# Designing a minibinder for RecQ mediated genome instability 2

The starting design is a 64-residue minibinder that rests its first and third helices against the target, RecQ mediated genome instability 2 from Cottales.

Target sequence: MDDAVRKRPPPVKVMSGQLRAAESRDAVDSGDGWALRLAGGRSLRVSLVWMQGTVLEVQPERNTVTLLDETGTFAVLGVNNIPRGKPCLAQGKYVMVMGVVMAVSPEPVIRAVKMADLSELAGLHRRMWKLEVEDLQQVLA

Starting binder: MDERNLEAKRELYEYYKSGELTFDNADFILKEIVKKYDLDDDETKSVAIYLAFRLAELEWIKYN

Modelled complex:
């Protein structure tokens, strides 16, 4: 039986606005990732994340796409380097990305590991996303 | 009240994180959790919905 303990922990669902407000780990501890500030003074460390958003801009020459979620914009790097390929990215598509947080301010930056096109049911996914984020983070914090 | 519901979700998360949660055993795990934490109907619905998200995530991670 493979040792699942050595696998990466599951990604954390986050909103772009939470990343933008996150605290750097450099000054607080041995510093791997960022700390999200949650309601009630709680915090949650993040590095590998799930995010969803609408494609605002595709910059293929820069290997980058800009996405918009309910709380703001974020940049996704490395979209041409995803091992199983990326979905067809175009303005207006609704996508989900799994990736590693590279920067949080002034605009969050994620390096893509996986992406999927959620456009077929975008309205439903968009309406549910914030709830999914909050539901999971309540458990993790 | 809210605390036992949250504890139930935390235990489910550990099954999910460890890789022990599967589509085949999800119903059994839910029933055991409901019994262990003495969840009422509303709490059970909340935990069941939470579990459904974890199962959907498992499928997506495996499929991709």
């Amino acid at each position: 039986m493979d040792d699942a303990v050595r696998k990466r922990p599951p990604p954390v669902k986050v909103m772009s606005g939470q990343l933008r407000a996150a605290e750097s780990r450099d000054a607080v501890d041995s510093g791997d990732g960022w700390a999200l500030r949650l309601a009630g003074g709680r915090s949650l460390r993040v590095s590998l994340v799930w995010m969803q958003g609408t494609v605002l801009e595709v910059q293929p020459e820069r290997n980058t796409v800009t996405l918009l979620d309910e709380t703001g914009t974020f940049a996704v790097l490395g979209v041409n380097n995803i091992p199983r390929g990326k979905p067809c990215l175009a303005q207006g598509k609704y996508v989900m990305v799994m990736g590693v947080v590279m920067a949080v301010s002034p605009e969050p930056v994620i390096r893509a590991v996986k992406m999927a096109d959620l456009s077929e049911l975008a309205g439903l996914h968009r309406r549910m996303w914030k709830l999914e984020v909050e539901d999971l983070q309540q458990v993790l914090a | 009240m809210d605390e036992r519901n949250l504890e139930a979700k935390r235990e489910l998360y550990e099954y999910y994180k460890s890789g022990e949660l599967t589509f085949d055993n999800a119903d059994f795990i839910l029933k055991e959790i409901v019994k262990k934490y003495d969840l009422d109907d509303d709490e059970t619905k909340s935990v069941a919905i939470y579990l459904a998200f974890r199962l959907a995530e498992l499928e997506w991670i495996k499929y991709n």

In helix 1, Leu6, Lys9 and Tyr13 gather around the target's helical Val139, while Tyr16 and Lys17 touch its Pro10 loop. Helix 3 runs from that target helix to the strands carrying target Trp50, Met96 and Lys114.

All structures and outcomes here are computed, not measured: each effect comes from comparing predicted interfaces. Every round mutates the incumbent, the best design so far.

## Round 1: arginine in place of Ala56, aspartate in place of Glu57

What follows from these neighboring mutations in helix 3? Predicted binding is improved, and both carry forward. Ala56 had no steady contact, whereas arginine forms a salt bridge with target Glu132. The shorter Asp57 keeps the bridge to target Lys13 and meets target Trp50. Two complementary charge pairs may outweigh the like charges nearby, though neither mutation is tested alone.

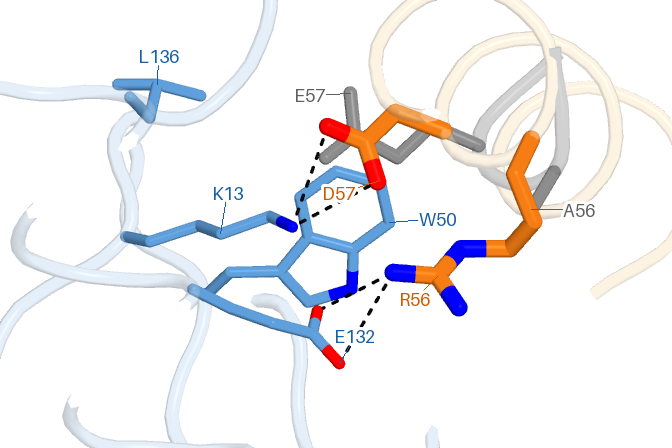
Arg56 and Asp57 near target Lys13, Trp50 and Glu132, with old side chains gray, new ones orange and target residues blue. The close-ups each come from a single predicted structure, whose polar contacts are dashed; the text goes by what most predictions agree on, which may be fewer bonds.

## Round 2: phenylalanine in place of Tyr50

Does one hydroxyl on helix 3 matter? Removing it improves predicted binding, so Phe50 joins the incumbent. The ring still lies against target Asp135 and Val139 but trades Gln138 for Leu136. A wholly nonpolar ring probably suits that leucine and valine better.

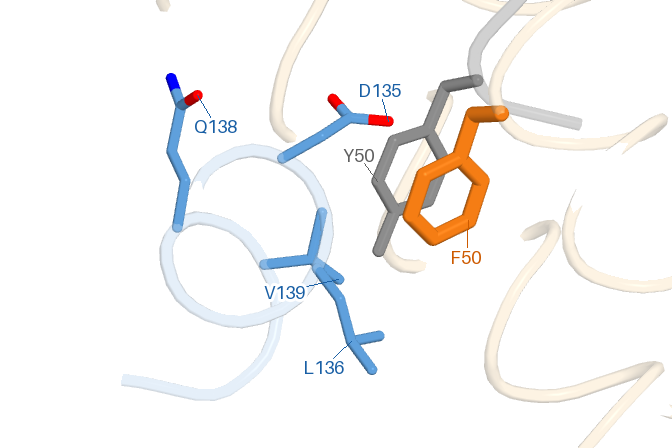
Phenylalanine in place of Tyr50, beside target Asp135, Leu136, Gln138 and Val139.

## Round 3: lysine in place of Arg10, isoleucine in place of Phe53

What happens with one mutation in each contacting helix? Predicted binding is essentially unchanged, and the incumbent stays. Lys10 touches target Val139 as arginine did, and Ile53 takes over the contact with target Glu132, suggesting that a ring is dispensable there.

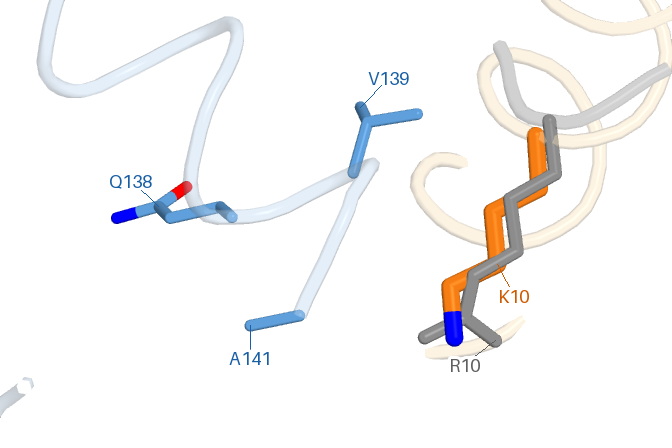
Lysine in place of Arg10, near target Gln138, Val139 and Ala141.

## Round 4: tyrosine in place of Arg54

How does helix 3 respond to trading a charge for a ring? Predicted binding is sharply reduced, and Arg54 stays. Arginine sits near the like-charged target Lys13, while tyrosine only grazes target Leu136. Removing a repulsion might be expected to help, so these contacts do not explain the loss.

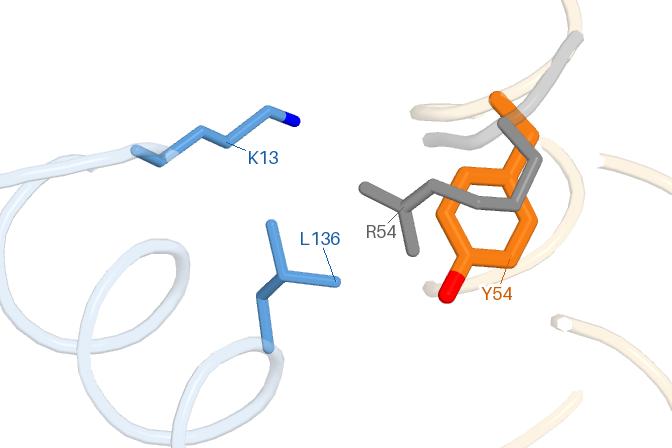
Tyrosine in place of Arg54, near target Lys13 and Leu136.

## Round 5: lysine in place of Arg4

Does the choice of base early in helix 1 count? Predicted binding is about unchanged, and Arg4 remains. Neither side chain makes lasting contact with the target.

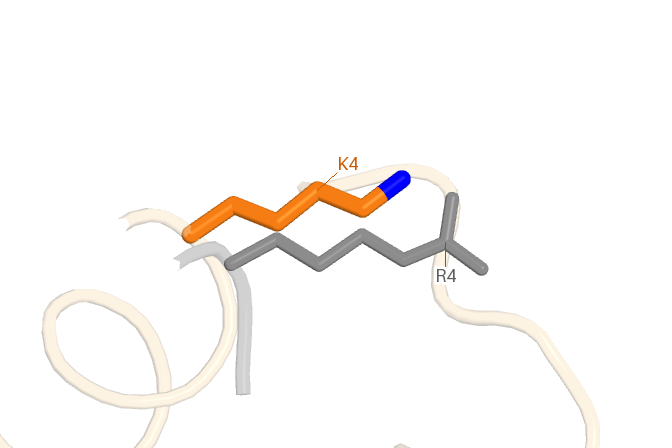
Lysine in place of Arg4, with no target residue close enough to draw.

## Round 6: phenylalanine in place of Tyr16, valine in place of Phe53

What comes of trimming two aromatic residues? The incumbent holds, with predicted binding virtually unchanged. Phe16 still rests on target Pro10, and Val53 still reaches target Glu132. Neither the hydroxyl at 16 nor the bulk at 53 appears necessary.

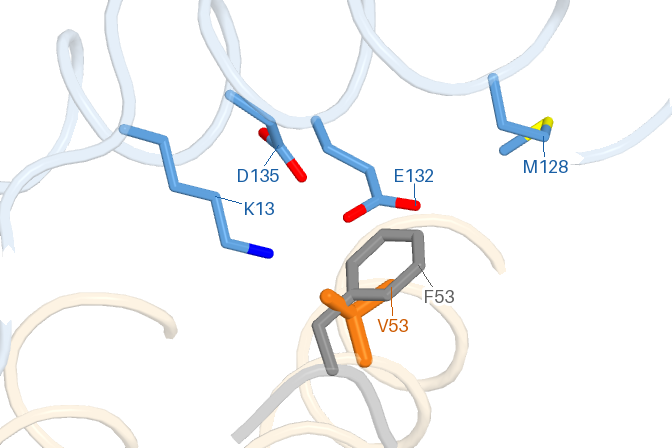
Valine in place of Phe53, near target Lys13, Met128, Glu132 and Asp135.

## Round 7: arginine in place of Lys17, tyrosine in place of Phe50, methionine in place of Phe53, phenylalanine in place of Arg56

How do these four fare together? Predicted binding is greatly reduced, and none is kept. Phe56 forfeits the salt bridge to target Glu132, although Met53 still touches that residue. Tyr50 loses target Leu136, and Arg17 merely brushes target Pro10. Undoing features from the first two rounds plausibly contributes, but the blame cannot be divided.

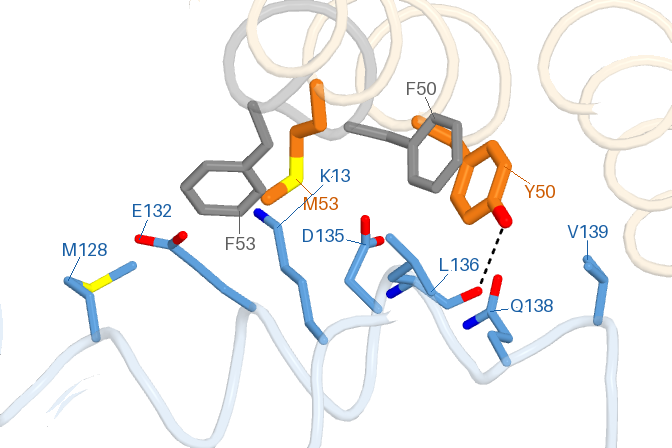
Tyrosine in place of Phe50 and methionine in place of Phe53, near target Glu132, Asp135, Leu136 and Val139.

## Round 8: valine in place of Asn5 and Leu12, isoleucine in place of Phe53, histidine in place of Trp60

And two mutations in each contacting helix? Predicted binding is improved, making this the new incumbent. Positions 5 and 12 remain off the interface, and Ile53 keeps target Glu132. His60 covers less of the strands than tryptophan, but retains target Trp50 and Met96 and hydrogen bonds to the backbone of target Lys114. Binder Arg10 also gains a hydrogen bond to the backbone of target Ala141. No single mutation can claim the gain.

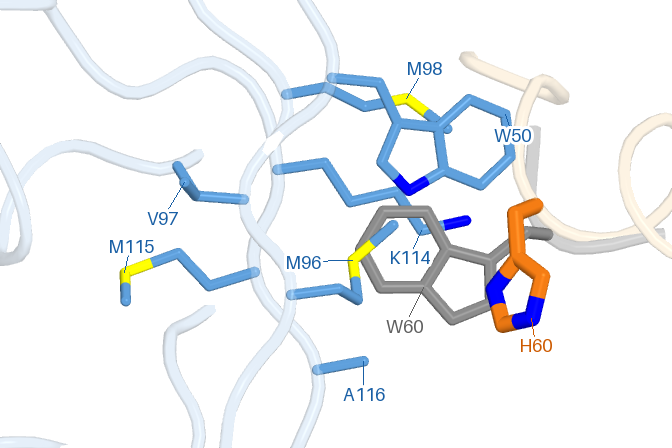
Histidine in place of Trp60, beside target Trp50, Met96 and Lys114.

## Round 9: valine in place of Leu6, tyrosine in place of Arg54

Does Tyr54 behave differently alongside a mutation in helix 1? Predicted binding is again much reduced, and both are dropped. Tyrosine now lies against target Lys13, the shorter Val6 scarcely reaches target Val139, and binder Phe50 loses target Leu136. Given round 4, replacing Arg54 is a likely contributor.

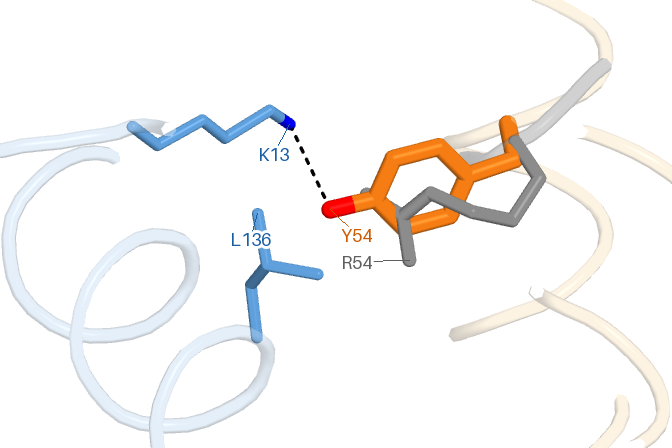
Tyrosine in place of Arg54, alongside target Lys13 and Leu136.

## Round 10: glutamate in place of Lys9, histidine in place of Tyr13

What do a charge reversal and a smaller ring do to helix 1? Predicted binding is severely reduced, so the incumbent stands. The variant cannot be placed reliably. Glutamate would presumably repel target Asp135, the salt-bridge partner of Lys9, and histidine offers less nonpolar surface to target Leu136, Val139 and Leu140.

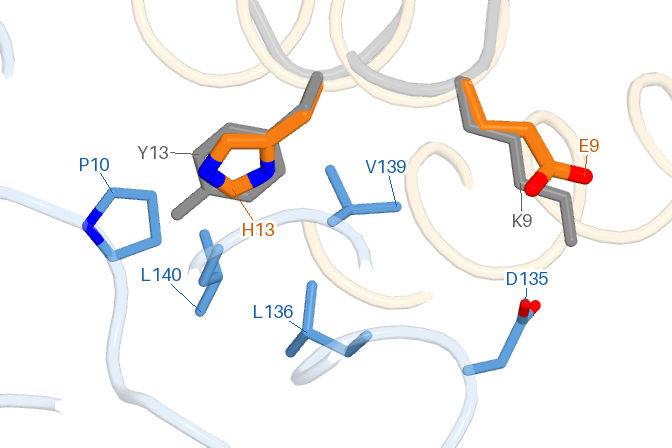
Glu9 and His13 laid onto the earlier pose, near target Asp135, Leu136, Val139 and Leu140.

## Round 11: valine in place of Lys9, glutamine in place of Arg10, proline in place of Tyr16, phenylalanine in place of Ile61

Where does this set lead? To heavily reduced predicted binding, and it is discarded. The binder adopts a different pose: positions 9 and 10 leave target Val139 for Met128, and Pro16 loses target Pro10. Phe61 abandons target Pro11, Trp50 and Met98 for Pro10, Leu136 and Leu140. The Asp135 salt bridge is gone, and proline may also distort helix 1.

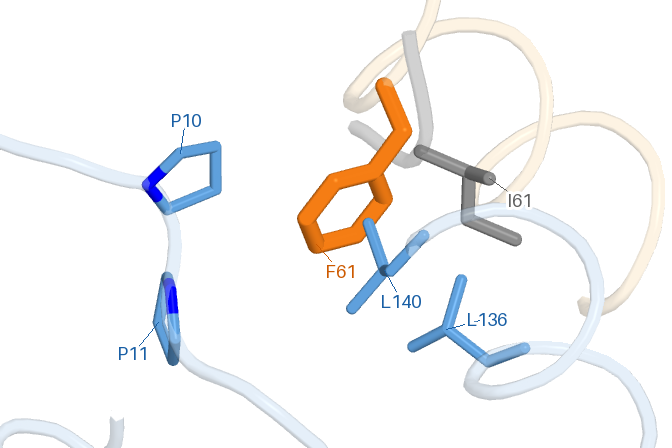
Phenylalanine in place of Ile61, with the old binder laid onto the new pose, near target Pro10, Leu136 and Leu140.

## Round 12: lysine in place of Arg10, phenylalanine in place of His60

What if both of these polar side chains are exchanged? Predicted binding is effectively unchanged, and the incumbent remains. Both positions lose their hydrogen bonds to the target backbone, yet Lys10 still touches target Val139, and Phe60 covers target Trp50 and Met96. The packing seems to matter more than those bonds.

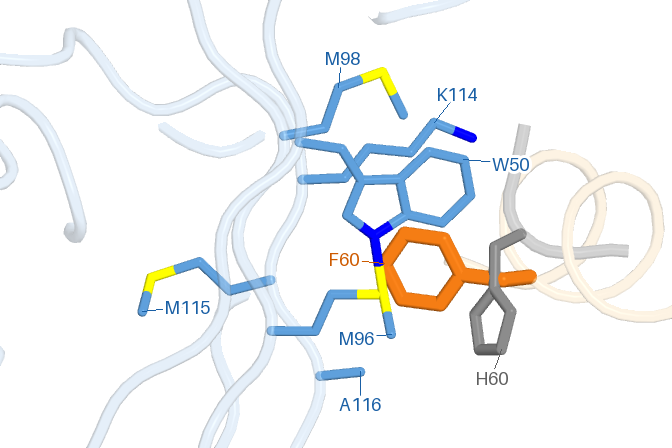
Phenylalanine in place of His60, beside target Trp50, Met96 and Lys114.

## Round 13: valine in place of Ile53

Does one carbon fewer in helix 3 register? Predicted binding is practically unchanged, and Ile53 stays. Both residues lean on target Glu132, consistent with a tolerant position.

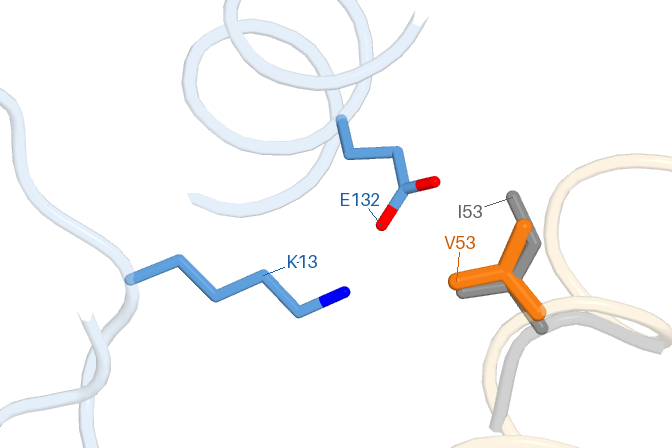
Valine in place of Ile53, near target Lys13 and Glu132.

## Round 14: tyrosine in place of Leu6, asparagine in place of Asp57, leucine in place of Ile61, leucine in place of Lys62

What about mutations toward both ends of the binder? Predicted binding is strongly reduced, and all are rejected. No dependable pose emerges. Neutral Asn57 cannot form the salt bridge to target Lys13, and Tyr6 might crowd target Val139, but these remain guesses.

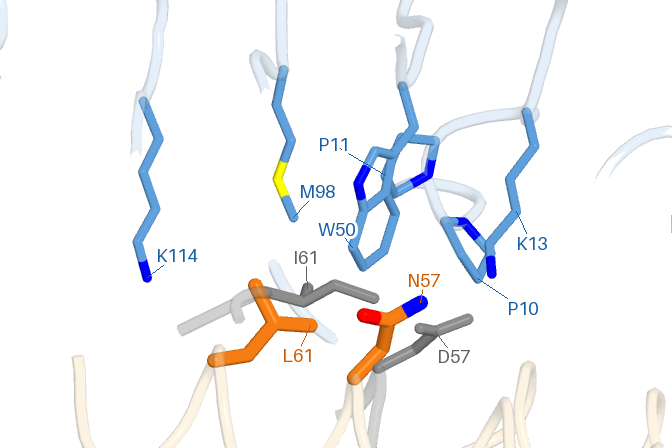
Asn57 and Leu61 laid onto the earlier pose, near target Pro11, Lys13, Trp50 and Met98.

## Round 15: leucine in place of Ile61, phenylalanine in place of Tyr63

How do two conservative mutations near the C terminus fare? They leave predicted binding about unchanged and are not adopted. Leu61 keeps target Pro11, Trp50 and Met98 and adds a backbone hydrogen bond with target Lys114. Either ring at 63 only skims the target. Leu61 alone therefore seems an unlikely cause of round 14's loss.

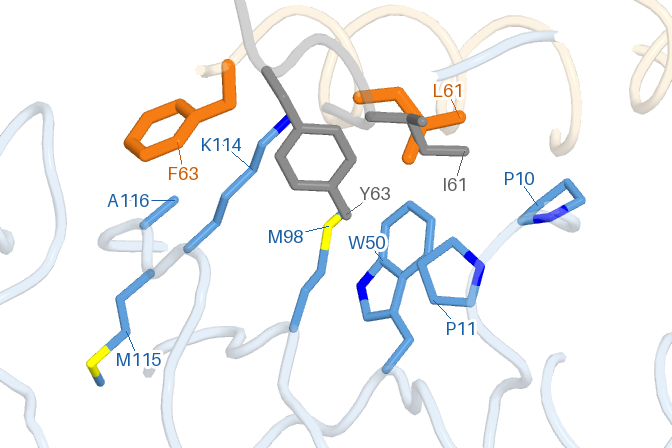
Leu61 and Phe63 near target Pro11, Trp50, Met98 and Lys114.

## Round 16: methionine in place of Lys17, arginine in place of Phe50, glutamate in place of Asp57, tryptophan in place of His60

What results when two starting residues return with two new ones? Predicted binding is markedly reduced, and the incumbent is retained. The variant's placement is uncertain. Glu57 and Trp60 both made contacts in the starting design, so suspicion leans toward Arg50, which would put a charge against target Leu136 and Val139. Met17, at the target Pro10 contact, cannot be ruled out.

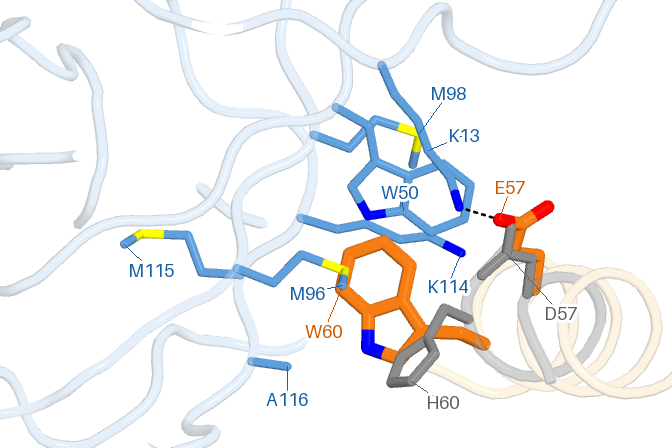
Glu57 and Trp60 laid onto the earlier pose, near target Lys13, Trp50 and Met96.

## Round 17: tyrosine in place of Asp57, threonine in place of Lys62

How is this pair, in helix 3 and the tail, received? Predicted binding is steeply reduced, and neither is kept. There is no trustworthy pose. Lys62 only grazed target Lys114, so losing Asp57's salt bridge to target Lys13 is the likelier cause, although round 14 also altered both positions.

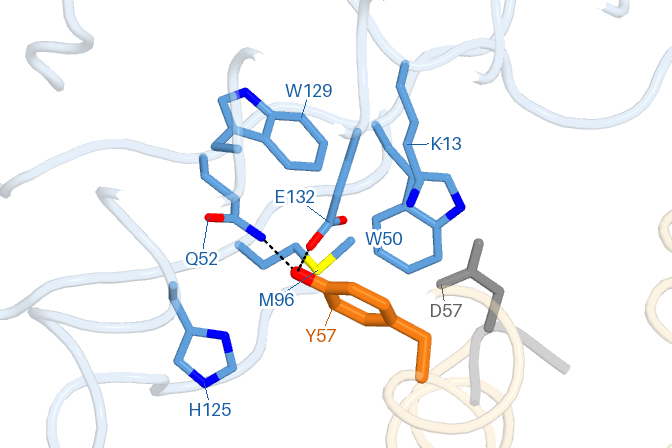
Tyr57 laid onto the earlier pose, near target Lys13, Trp50 and Glu132.

## What this target wants

The best design overall comes from round 8, with a confidently modelled interface and predicted binding greatly improved over the start.

Final binder: MDERVLEAKREVYEYYKSGELTFDNADFILKEIVKKYDLDDDETKSVAIFLAIRLRDLEHIKYN

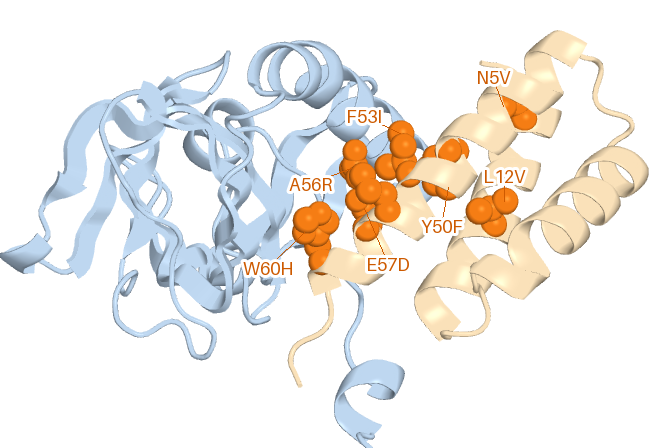
The final complex, with the target pale blue, the binder pale orange and side chains that differ from the start as orange spheres.

The predictions favor nonpolar cover for target Leu136, Val139 and Leu140, supplied by binder Leu6, Tyr13 and Phe50, where phenylalanine outperforms tyrosine. They also favor three charge pairs: binder Lys9 with target Asp135, binder Arg56 with target Glu132, and binder Asp57 with target Lys13.

Against the strands around target Trp50, the binder does well with histidine or phenylalanine at 60 and isoleucine or leucine at 61. Position 10 accepts arginine or lysine, 16 accepts tyrosine or phenylalanine against target Pro10, and 53 takes nonpolar side chains of several sizes.

The clearest thing to avoid is tyrosine in place of Arg54. Removing the paired charges, putting a charge at 50, resizing Leu6 or Tyr13, and placing proline in helix 1 also accompany large predicted losses, though only in combination with other mutations.